This post follows a small designed protein, 82 residues long, aimed at SpaK, a type III secretion system chaperone.

Target sequence, SpaK: MQYIDIATLVKDALLSGGCAADMIGDLDSHSTIALDFNWSPTIYVGRRDDDIWLWSRLCEYHENSVDLHAASLLKEMMKKLSWVRNDHLCFNEDQGYLELRGLVALSALEDGEKFREALEGFLERADTFRALLK
Starting binder sequence: MSIDEKIKELYERFKKTFPGGRLAFDFALSNLKPDKEGLKKFLEEMLGYLEDEVRQKRPKGSKEEAEKIIELFKEIIKELSQ

The predicted pose of the binder on its target:
């Protein structure tokens, strides 16, 4: 699997979830796609070489909030996820934001339905981490 | 309660019961930004998808909750028809 067309994969994921083709606008296949939602954080889908990454900004980074919830955050990060390479998402701090990031497992890139499951899983994990940080 | 508030409440129940539809629901509303007629058409199309998911026994949780969600879709579609 040398090349992944991210726009096609995202379109197929949306179709597999019941989004009719006429509800999906044109997605341009750049190195990064932003999926904007009404009620969920933006998911960024990016390709670097052959790797596909997901990431979102969970919230503003506040060291005291992270310190207060560190044990809970760590325990939740320990959950194994089959759609993430090496099982685990990770945290990052960038430009004052706490980010959730994940390297998508090759098995989750096989078709739109598997990629939809990865995107849904990512949203669920983002919901969980955001709730812990409140 | 406004239509927007009803849609948000529907989404919160929907995302738990129809796992395959969360991405499409949230994404499509964000990107289409429909007017009243467009929103009605979107909900009608999603309703068809949901009824098929129930026929194929794909919803999570109880069948009663899935049927309640479908009822809420129909109530909102009816309201948009007035």
């Amino acid at each position: 699997m040398q090349y992944i067309d991210i726009a096609t994969l995202v379109k197929d994921a949306l179709l597999s979830g019941g989004c009719a083709a006429d509800m999906i606008g044109d997605l341009d296949s750049h190195s990064t796609i932003a999926l904007d939602f009404n009620w969920s954080p933006t998911i960024y889908v990016g390709r670097r070489d052959d790797d596909i990454w997901l990431w979102s900004r969970l919230c503003e980074y506040h060291e005291n909030s992270v310190d207060l919830h560190a044990a809970s955050l760590l325990k939740e990060m320990m959950k194994k996820l089959s759609w993430v390479r090496n099982d685990h998402l990770c945290f990052n701090e960038d430009q004052g934001y706490l980010e959730l990031r994940g390297l998508v497992a090759l098995s989750a890139l096989e078709d739109g339905e598997k990629f939809r499951e990865a995107l849904e899983g990512f949203l669920e994990r983002a919901d969980t981490f955001r709730a812990l940080l409140k | 309660m406004s239509i927007d508030e009803k849609i948000k409440e529907l989404y919160e129940r929907f995302k738990k019961t129809f796992p395959g539809g969360r991405l499409a629901f949230d994404f499509a509303l964000s990107n289409l930004k429909p007017d009243k007629e467009g929103l009605k058409k979107f909900l009608e199309e999603m309703l068809g998808y949901l009824e098929d998911e129930v026929r194929q026994k794909r919803p999570k949780g109880s069948k009663e909750e899935a049927e309640k969600i479908i009822e809420l879709f129909k109530e909102i579609i009816k309201e948009l028809s007035q």

Every structure and every change in binding described here is the output of a computational model, and none of it has been measured in a lab.

Q: On the binder's helix 2, Asp26 packs on the target's Phe37, Asn38 and Trp39, and hydrogen-bonds to Ser40 and to the backbone of Asn38, Trp39 and Ser40. On helix 3, Tyr49 packs on the target's Gly17 and Gly18. Tell me what tryptophan in place of Asp26, together with histidine in place of Tyr49, does to affinity for the target.

A: Lowers it, by a large margin, according to the prediction. The model no longer finds a binding arrangement it trusts, so there are no new contacts to read. A likely reason is that tryptophan, though large and aromatic, has no carboxylate to satisfy that cluster of hydrogen bonds. The two edits came together, so the blame can't be divided, and the starting design stays the current lead.

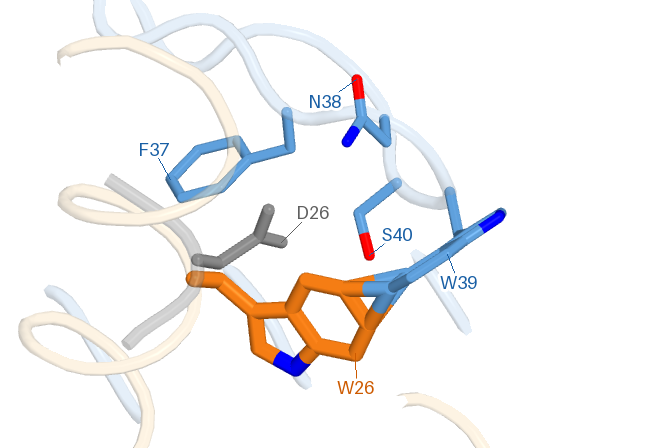
Tryptophan in place of Asp26, near the target's Phe37, Asn38, Trp39 and Ser40, with the old side chain in gray, the new one in orange and the target in blue. Each close-up shows one of several predicted models, with close polar atoms joined by dashes; the text goes by what most predictions agree on, which may be fewer bonds.

Q: Arg22, at the start of helix 2, forms a salt bridge with the target's Asp127, hydrogen-bonds to Ser40 and packs on Leu123. Glu45, on helix 3, sits close to the target's Asp22, which carries the same negative charge. Should I prioritize phenylalanine in place of Arg22 with leucine in place of Glu45 when choosing which binders to make?

A: No, deprioritize it; predicted binding falls sharply. Again the model settles on no reliable pose. Removing a like-charge clash at position 45 might have been expected to help, but phenylalanine at 22 also gives up the positive charge that faced Asp127, and that is the probable cost. The current lead is unchanged.

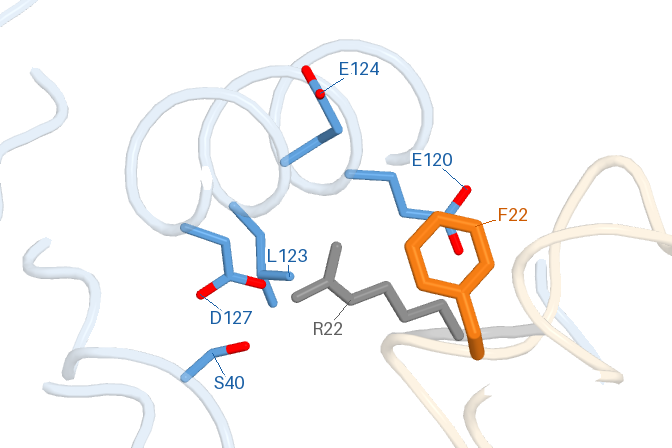
Phenylalanine in place of Arg22, near the target's Ser40, Glu120, Leu123, Glu124 and Asp127.

Q: Ala24 is a small residue on helix 2 that packs on the target's Gly17 and Cys19. Leu32, further along the helix, packs on Met23. What is the net effect on binding when the current lead is altered to carry tyrosine in place of Ala24 and tryptophan in place of Leu32?

A: A net loss in predicted binding, a plain one. Tyr24 now packs on Gly18, Cys19 and Met23, and Trp32 stays on Met23. Meanwhile Tyr49 loses its contacts with Gly17 and Gly18. Perhaps the bulk of the new side chains pushes neighboring parts of the binder away from this glycine-rich loop, though the mutant doesn't show which edit matters more. Neither is kept.

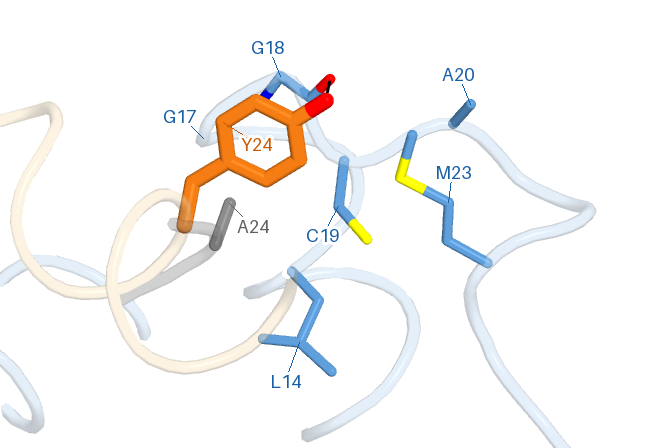
Tyrosine in place of Ala24, near the target's Leu14, Gly17, Gly18, Cys19, Ala20 and Met23.

Q: Arg22 still holds its salt bridge to the target's Asp127 and its contacts with Ser40 and Leu123. Ser30, on helix 2, hydrogen-bonds to the backbone of Asp36 and packs on Phe37 and Asn38. Tell me what leucine in place of Arg22, with aspartate in place of Ser30, does to affinity for the target.

A: Lowers it, and the predicted drop is large. The model offers no dependable pose. Both edits look unfavorable on charge: leucine can't pair with Asp127, and an aspartate at 30 would bring a negative charge near the target's Asp36. How much each contributes can't be told from this pair, and the current lead keeps Arg22 and Ser30.

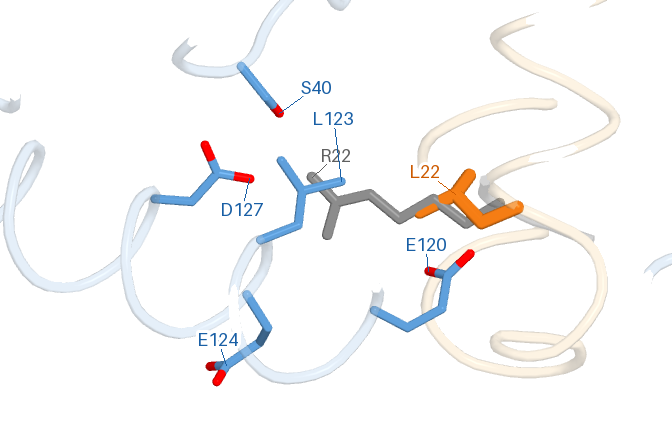
Leucine in place of Arg22, near the target's Ser40, Glu120, Leu123, Glu124 and Asp127.

Q: Gly21, in the loop before helix 2, makes only slight contact with the target's Gly17 and Glu120. Ser30 has the contacts with Asp36, Phe37 and Asn38 just described. Should I prioritize asparagine in place of Gly21 with tyrosine in place of Ser30 when choosing which binders to make?

A: Yes, prioritize it; binding is predicted to rise. Asn21 hydrogen-bonds to the backbone of Gly17, while Tyr30 packs on Asp36, Phe37 and Asn38. The backbones of Arg22 and Leu23 also gain hydrogen bonds to Glu120. Some contacts disappear, including Asn31's hydrogen bond to the backbone of Asp36. A plausible reading is that the larger aromatic ring at 30 covers more of the target's surface, but the gain belongs to the pair. Both edits carry forward in the new current lead.

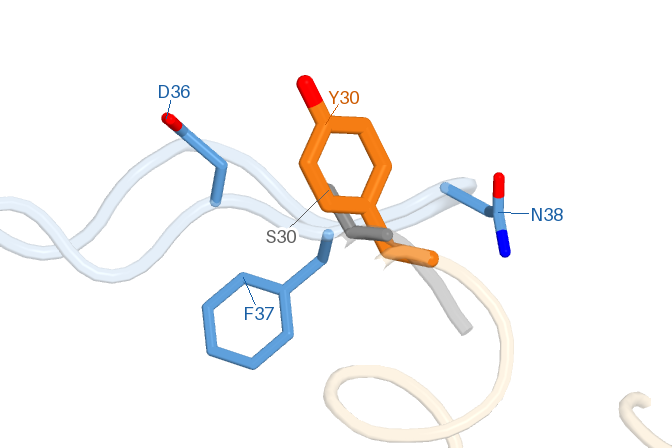
Tyrosine in place of Ser30, near the target's Asp36, Phe37 and Asn38.

Q: Asp26 keeps its hydrogen bonds to Ser40 and to the backbone of Asn38, Trp39 and Ser40. Next to it, Phe27 packs on the target's Leu14, Leu35 and Phe37. What is the net effect on binding when the current lead is altered to carry phenylalanine in place of Asp26 and histidine in place of Phe27?

A: A net loss, and a large one by the model's estimate. No pose comes out with any confidence. The mutant trades a charged, hydrogen-bonding residue for a greasy one and, beside it, a greasy residue for a more polar one, so each side chain probably mismatches its surroundings. The current lead stands.

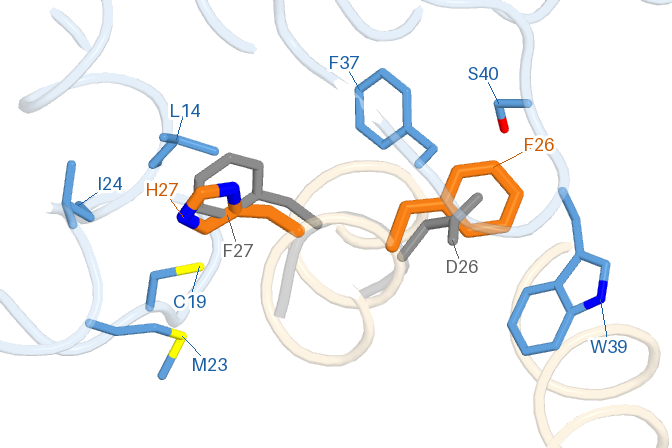
Phenylalanine in place of Asp26 and histidine in place of Phe27, laid onto the earlier design's pose, near the target's Leu14, Cys19, Met23, Ile24, Phe37, Trp39 and Ser40.

Q: Tyr11, on helix 1, packs on the target's Trp39 and hydrogen-bonds to Ser40. Phe27 still packs on Leu14, Leu35 and Phe37. Tell me what phenylalanine in place of Tyr11, with tyrosine in place of Phe27, does to affinity for the target.

A: Raises it, the model predicts. Phe11 keeps its packing on Trp39 but not the hydrogen bond to Ser40. Tyr27 holds all of the old contacts and adds Ile24. Phe25 and Asp26 now pack on Trp39 as well. The likely reason is that both positions stay aromatic, so the packing survives the swap, though that doesn't say which edit brings the gain. Both join the current lead.

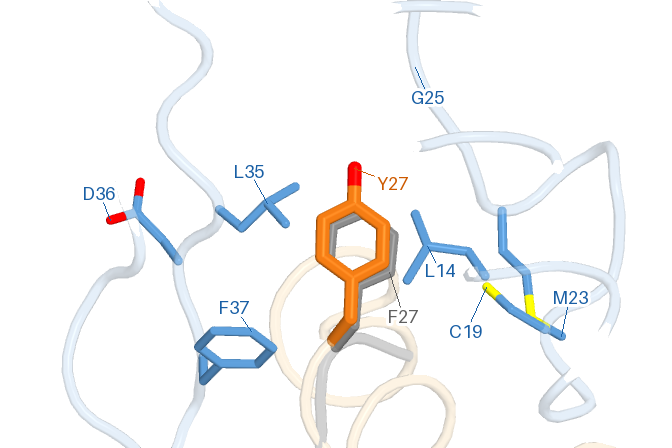
Tyrosine in place of Phe27, near the target's Leu14, Cys19, Met23, Gly25, Leu35, Asp36 and Phe37.

Q: Leu23, on helix 2, packs on the target's Leu14, Phe37, Leu119 and Glu120, and its backbone hydrogen-bonds to Glu120. Asn31 makes only slight contact with Met23 and Asp36. Should I prioritize tyrosine in place of Leu23 with leucine in place of Asn31 when choosing which binders to make?

A: No, deprioritize it; predicted binding falls a long way. Tyr23 does find partners, packing on Ala13, Leu14, Phe37, Arg116 and Leu119 and hydrogen-bonding to the backbone of Ala13. But the whole binder shifts, and Lys15 loses its salt bridge with Asp127. Tyrosine may simply be too big for the space leucine fills. The current lead keeps Leu23 and Asn31.

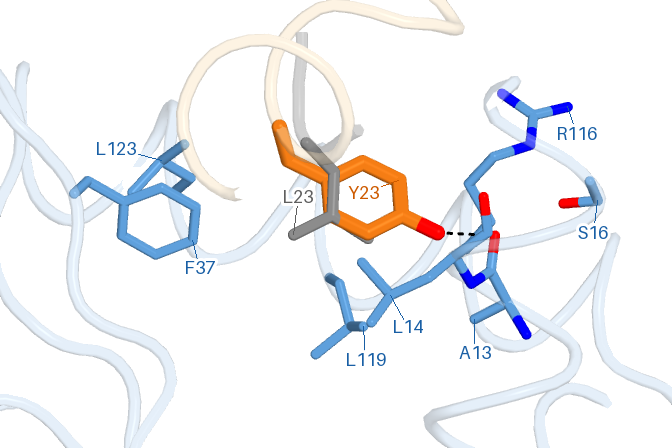
Tyrosine in place of Leu23, near the target's Ala13, Leu14, Ser16, Phe37, Arg116, Leu119 and Leu123.

Q: Ile7 and Phe11 both lie on helix 1, and both pack on the target's Trp39. What is the net effect on binding when the current lead is altered to carry phenylalanine in place of Ile7 and asparagine in place of Phe11?

A: No net effect to speak of in the prediction. Phe7 and Asn11 both still touch Trp39. Leu23 picks up Ala13 and Arg116, while Asp26 loses its packing on Asn38 and its hydrogen bond to that residue's backbone. One inference is that the added aromatic ring at 7 makes up for the one lost at 11. The current lead is left as it was.

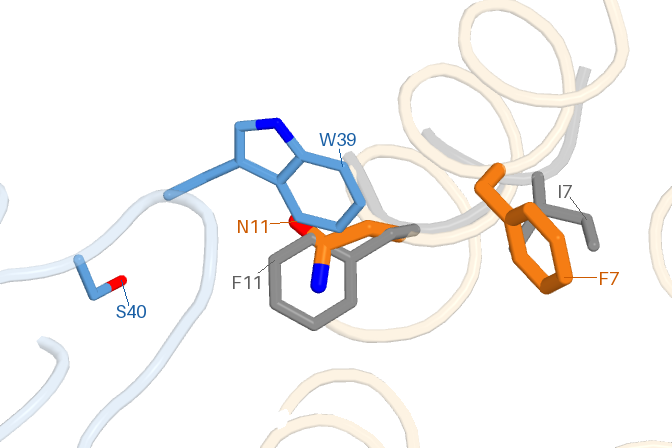
Asparagine in place of Phe11 and phenylalanine in place of Ile7, near the target's Trp39 and Ser40.

Q: Phe11 packs on the target's Trp39. Arg22 has its salt bridge with Asp127, its hydrogen bond to Ser40, its packing on Leu123 and a backbone hydrogen bond to Glu120. Tell me what tyrosine in place of Phe11, with tryptophan in place of Arg22, does to affinity for the target.

A: Lowers it, with a large predicted loss. Tyr11 still packs on Trp39, and Trp22 packs on Glu120 and Leu123, but the contacts with Ser40 and Asp127 are gone. Leu23 also lets go of Leu14. Since the starting design had tyrosine at 11, the missing positive charge at 22 is the likelier cause. The current lead keeps Phe11 and Arg22.

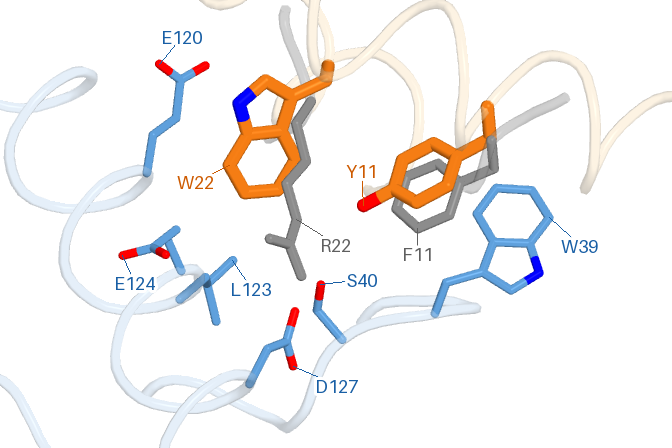
Tryptophan in place of Arg22 and tyrosine in place of Phe11, near the target's Trp39, Ser40, Glu120, Leu123, Glu124 and Asp127.

Q: This mutant has four edits. Phe14, on helix 1, has no steady contact with the target; Leu29 packs on Trp39; Tyr30 packs on Asp36, Phe37 and Asn38; and Tyr49 packs on Gly18. Should I prioritize isoleucine in place of Phe14, isoleucine in place of Leu29, asparagine in place of Tyr30 and arginine in place of Tyr49 when choosing which binders to make?

A: Yes, prioritize it; binding is expected to rise. Ile29 packs on Asn38 as well as Trp39. Asn30 hydrogen-bonds to the backbone of Asp36 and still packs on Phe37 and Asn38. Arg49 stays on Gly18 and hydrogen-bonds to the backbone of Ser16. The new polar side chains at 30 and 49 probably help by adding hydrogen bonds, but nothing here separates the four edits. All of them enter the current lead.

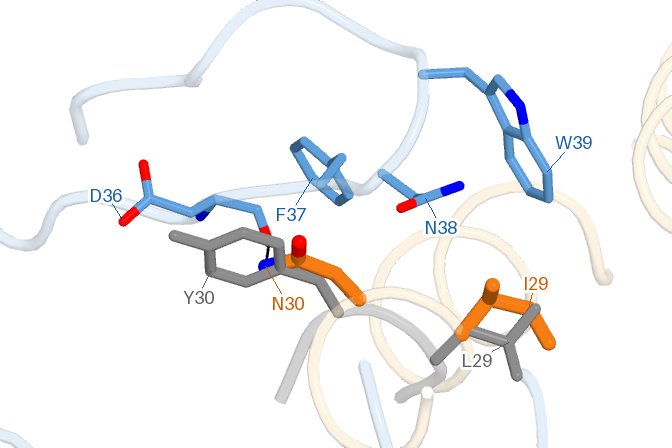
Asparagine in place of Tyr30 and isoleucine in place of Leu29, near the target's Asp36, Phe37, Asn38 and Trp39.

Q: Four edits again. Phe11 packs on the target's Trp39, Asn21 hydrogen-bonds to the backbone of Gly17, Tyr27 packs on Leu14, Leu35 and Phe37, and Leu32 packs on Met23. What is the net effect on binding when the current lead is altered to carry tyrosine in place of Phe11, glycine in place of Asn21, serine in place of Tyr27 and tyrosine in place of Leu32?

A: A net loss, predicted to be large. Tyr11 regains a hydrogen bond to Ser40 and Tyr32 still packs on Met23, but Gly21 drops its hydrogen bond and Ser27 reaches only Phe37. The most probable culprit is serine, too small and polar to fill a greasy pocket, although the edits weren't tested apart. None is kept.

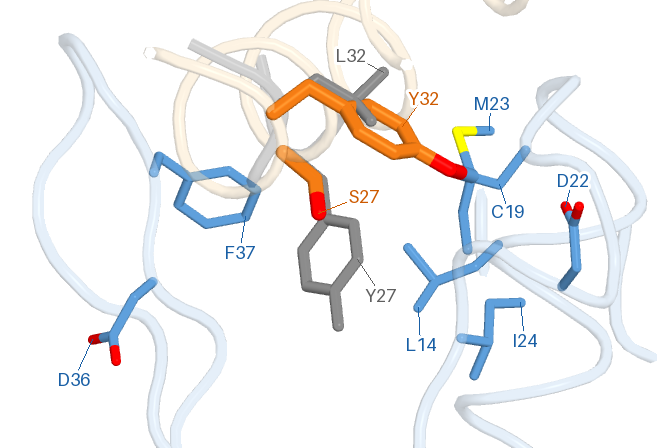
Serine in place of Tyr27 and tyrosine in place of Leu32, near the target's Leu14, Cys19, Asp22, Met23, Ile24, Asp36 and Phe37.

Q: Lys36 and Glu45 are both on helix 3, and in the current lead neither has a steady contact with the target. Tell me what arginine in place of Lys36, with serine in place of Glu45, does to affinity for the target.

A: Leaves it about unchanged, in the model's view. Neither Arg36 nor Ser45 gains a steady contact, which fits the flat result. The current lead stays as it is.

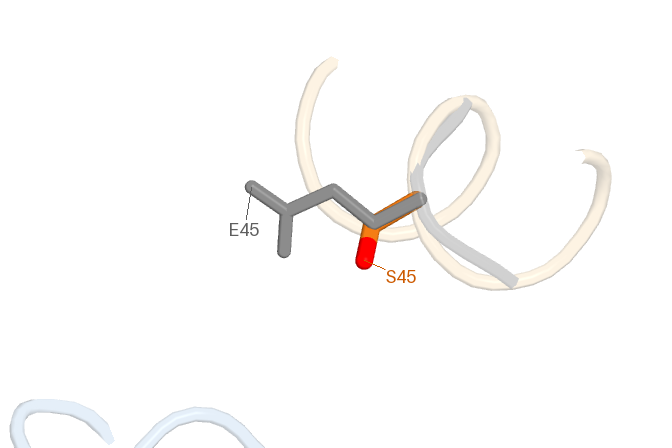
Serine in place of Glu45, with no target residue close enough to be drawn.

Q: Asn21 hydrogen-bonds to the backbone of the target's Gly17. Glu53, on helix 3, has no steady contact with the target. Should I prioritize leucine in place of Asn21 with lysine in place of Glu53 when choosing which binders to make?

A: No particular reason to; predicted binding is about the same. Leu21 loses the hydrogen bond and only grazes Gly17 and Glu120, while Lys53 still touches nothing steadily. That bond from position 21 may therefore be worth little by itself. Neither edit is adopted.

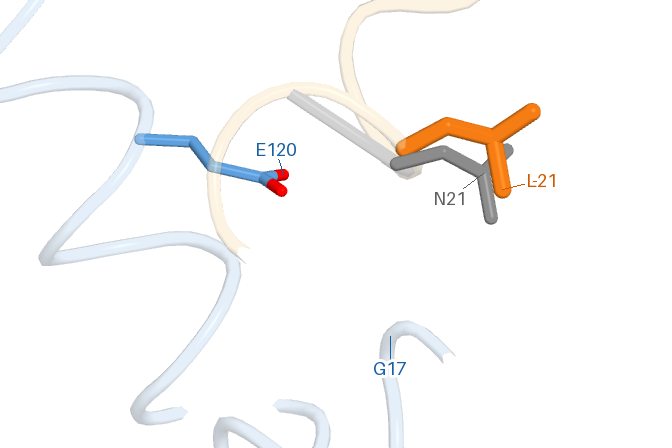
Leucine in place of Asn21, near the target's Gly17 and Glu120.

Q: Glu53, on helix 3, and Leu72, on helix 4, both lack steady contact with the target. What is the net effect on binding when the current lead is altered to carry lysine in place of Glu53 and isoleucine in place of Leu72?

A: No net effect worth noting is predicted. The new residues make no steady contacts either. Arg49 does lose its hydrogen bond to the backbone of Ser16, yet the estimate hardly moves, so that bond may not be decisive. The current lead remains.

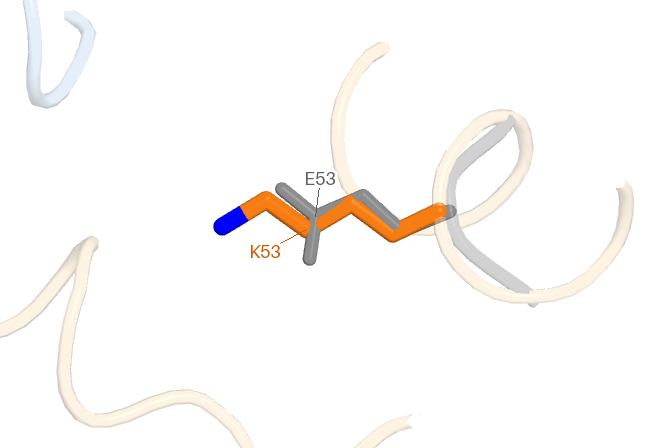
Lysine in place of Glu53, with no target residue close enough to be drawn.

Q: Asp26 packs on the target's Phe37 and Trp39 and hydrogen-bonds to Ser40 and to the backbone of Asn38, Trp39 and Ser40. Lys33, in the loop after helix 2, hydrogen-bonds to Asn38. Tell me what valine in place of Asp26, with glutamine in place of Lys33, does to affinity for the target.

A: Lowers it, and by a lot, the model predicts. It can't place the mutant on the target with confidence. Valine's side chain can't form hydrogen bonds, which probably strands the polar groups that Asp26 served. The current lead keeps Asp26 and Lys33.

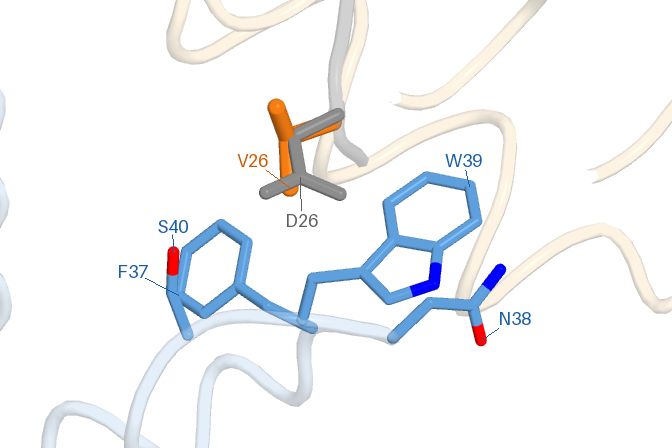
Valine in place of Asp26, near the target's Phe37, Asn38, Trp39 and Ser40.

Q: Asn31, on helix 2, only grazes the target's Asp36, and Gln56, on helix 3, has no steady contact with the target. Should I prioritize lysine in place of Asn31 with lysine in place of Gln56 when choosing which binders to make?

A: No particular reason to; binding is predicted to stay about where it was. Lys31 brushes Met23 instead, Lys56 touches nothing steadily, and Lys33 gains packing on Asn38. Both edits sit at the margins of the interface, which likely explains the small effect. They are not carried forward.

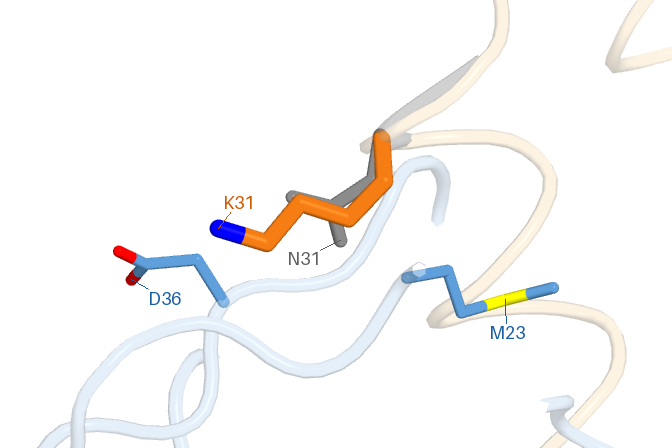
Lysine in place of Asn31, near the target's Met23 and Asp36.

The overall best is therefore the mutant that brought in Ile14, Ile29, Asn30 and Arg49, on top of the earlier Phe11, Asn21 and Tyr27. Its predicted binding is far better than the starting design's.

Final binder sequence: MSIDEKIKELFERIKKTFPGNRLAFDYAINNLKPDKEGLKKFLEEMLGRLEDEVRQKRPKGSKEEAEKIIELFKEIIKELSQ

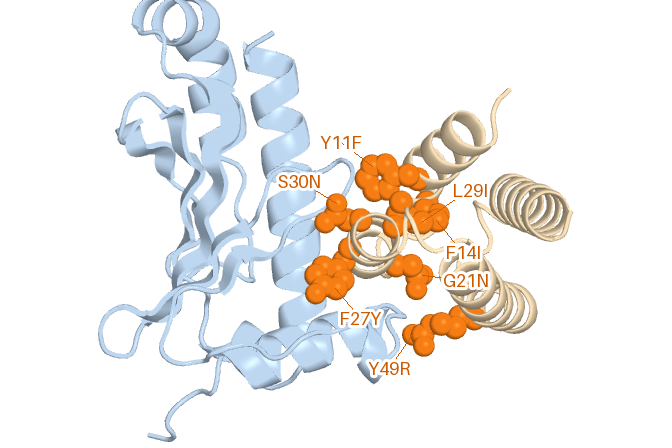
The whole final complex, with the target in pale blue, the binder in pale orange and the side chains that differ from the start as orange spheres.

So what does SpaK want from a binder here? The predictions favor a helix 2 that carries most of the interface. Position 26 should be aspartate, to hydrogen-bond along the target's Asn38, Trp39 and Ser40; tryptophan, phenylalanine and valine all came with large losses. Position 22 should be arginine, facing Asp127; phenylalanine, leucine and tryptophan all fared badly. Each of those replacements had a partner edit, but the pattern repeats with different partners.

Position 27 calls for a large aromatic against Leu14, Leu35 and Phe37, with histidine and serine both appearing in mutants that lost heavily. Leucine suits 23, and alanine suits 24 beside the glycines, though the evidence against larger residues there is one paired mutant each. Position 30 accepts tyrosine or asparagine, while aspartate, near the target's Asp36, looks risky. On helix 1, greasy contact with Trp39 is useful, but positions 7 and 11 seem forgiving. Arginine at 49 belongs to a winning set, without proof that it matters alone. Edits away from the interface, such as those at 36, 53, 56 and 72, are predicted to change little.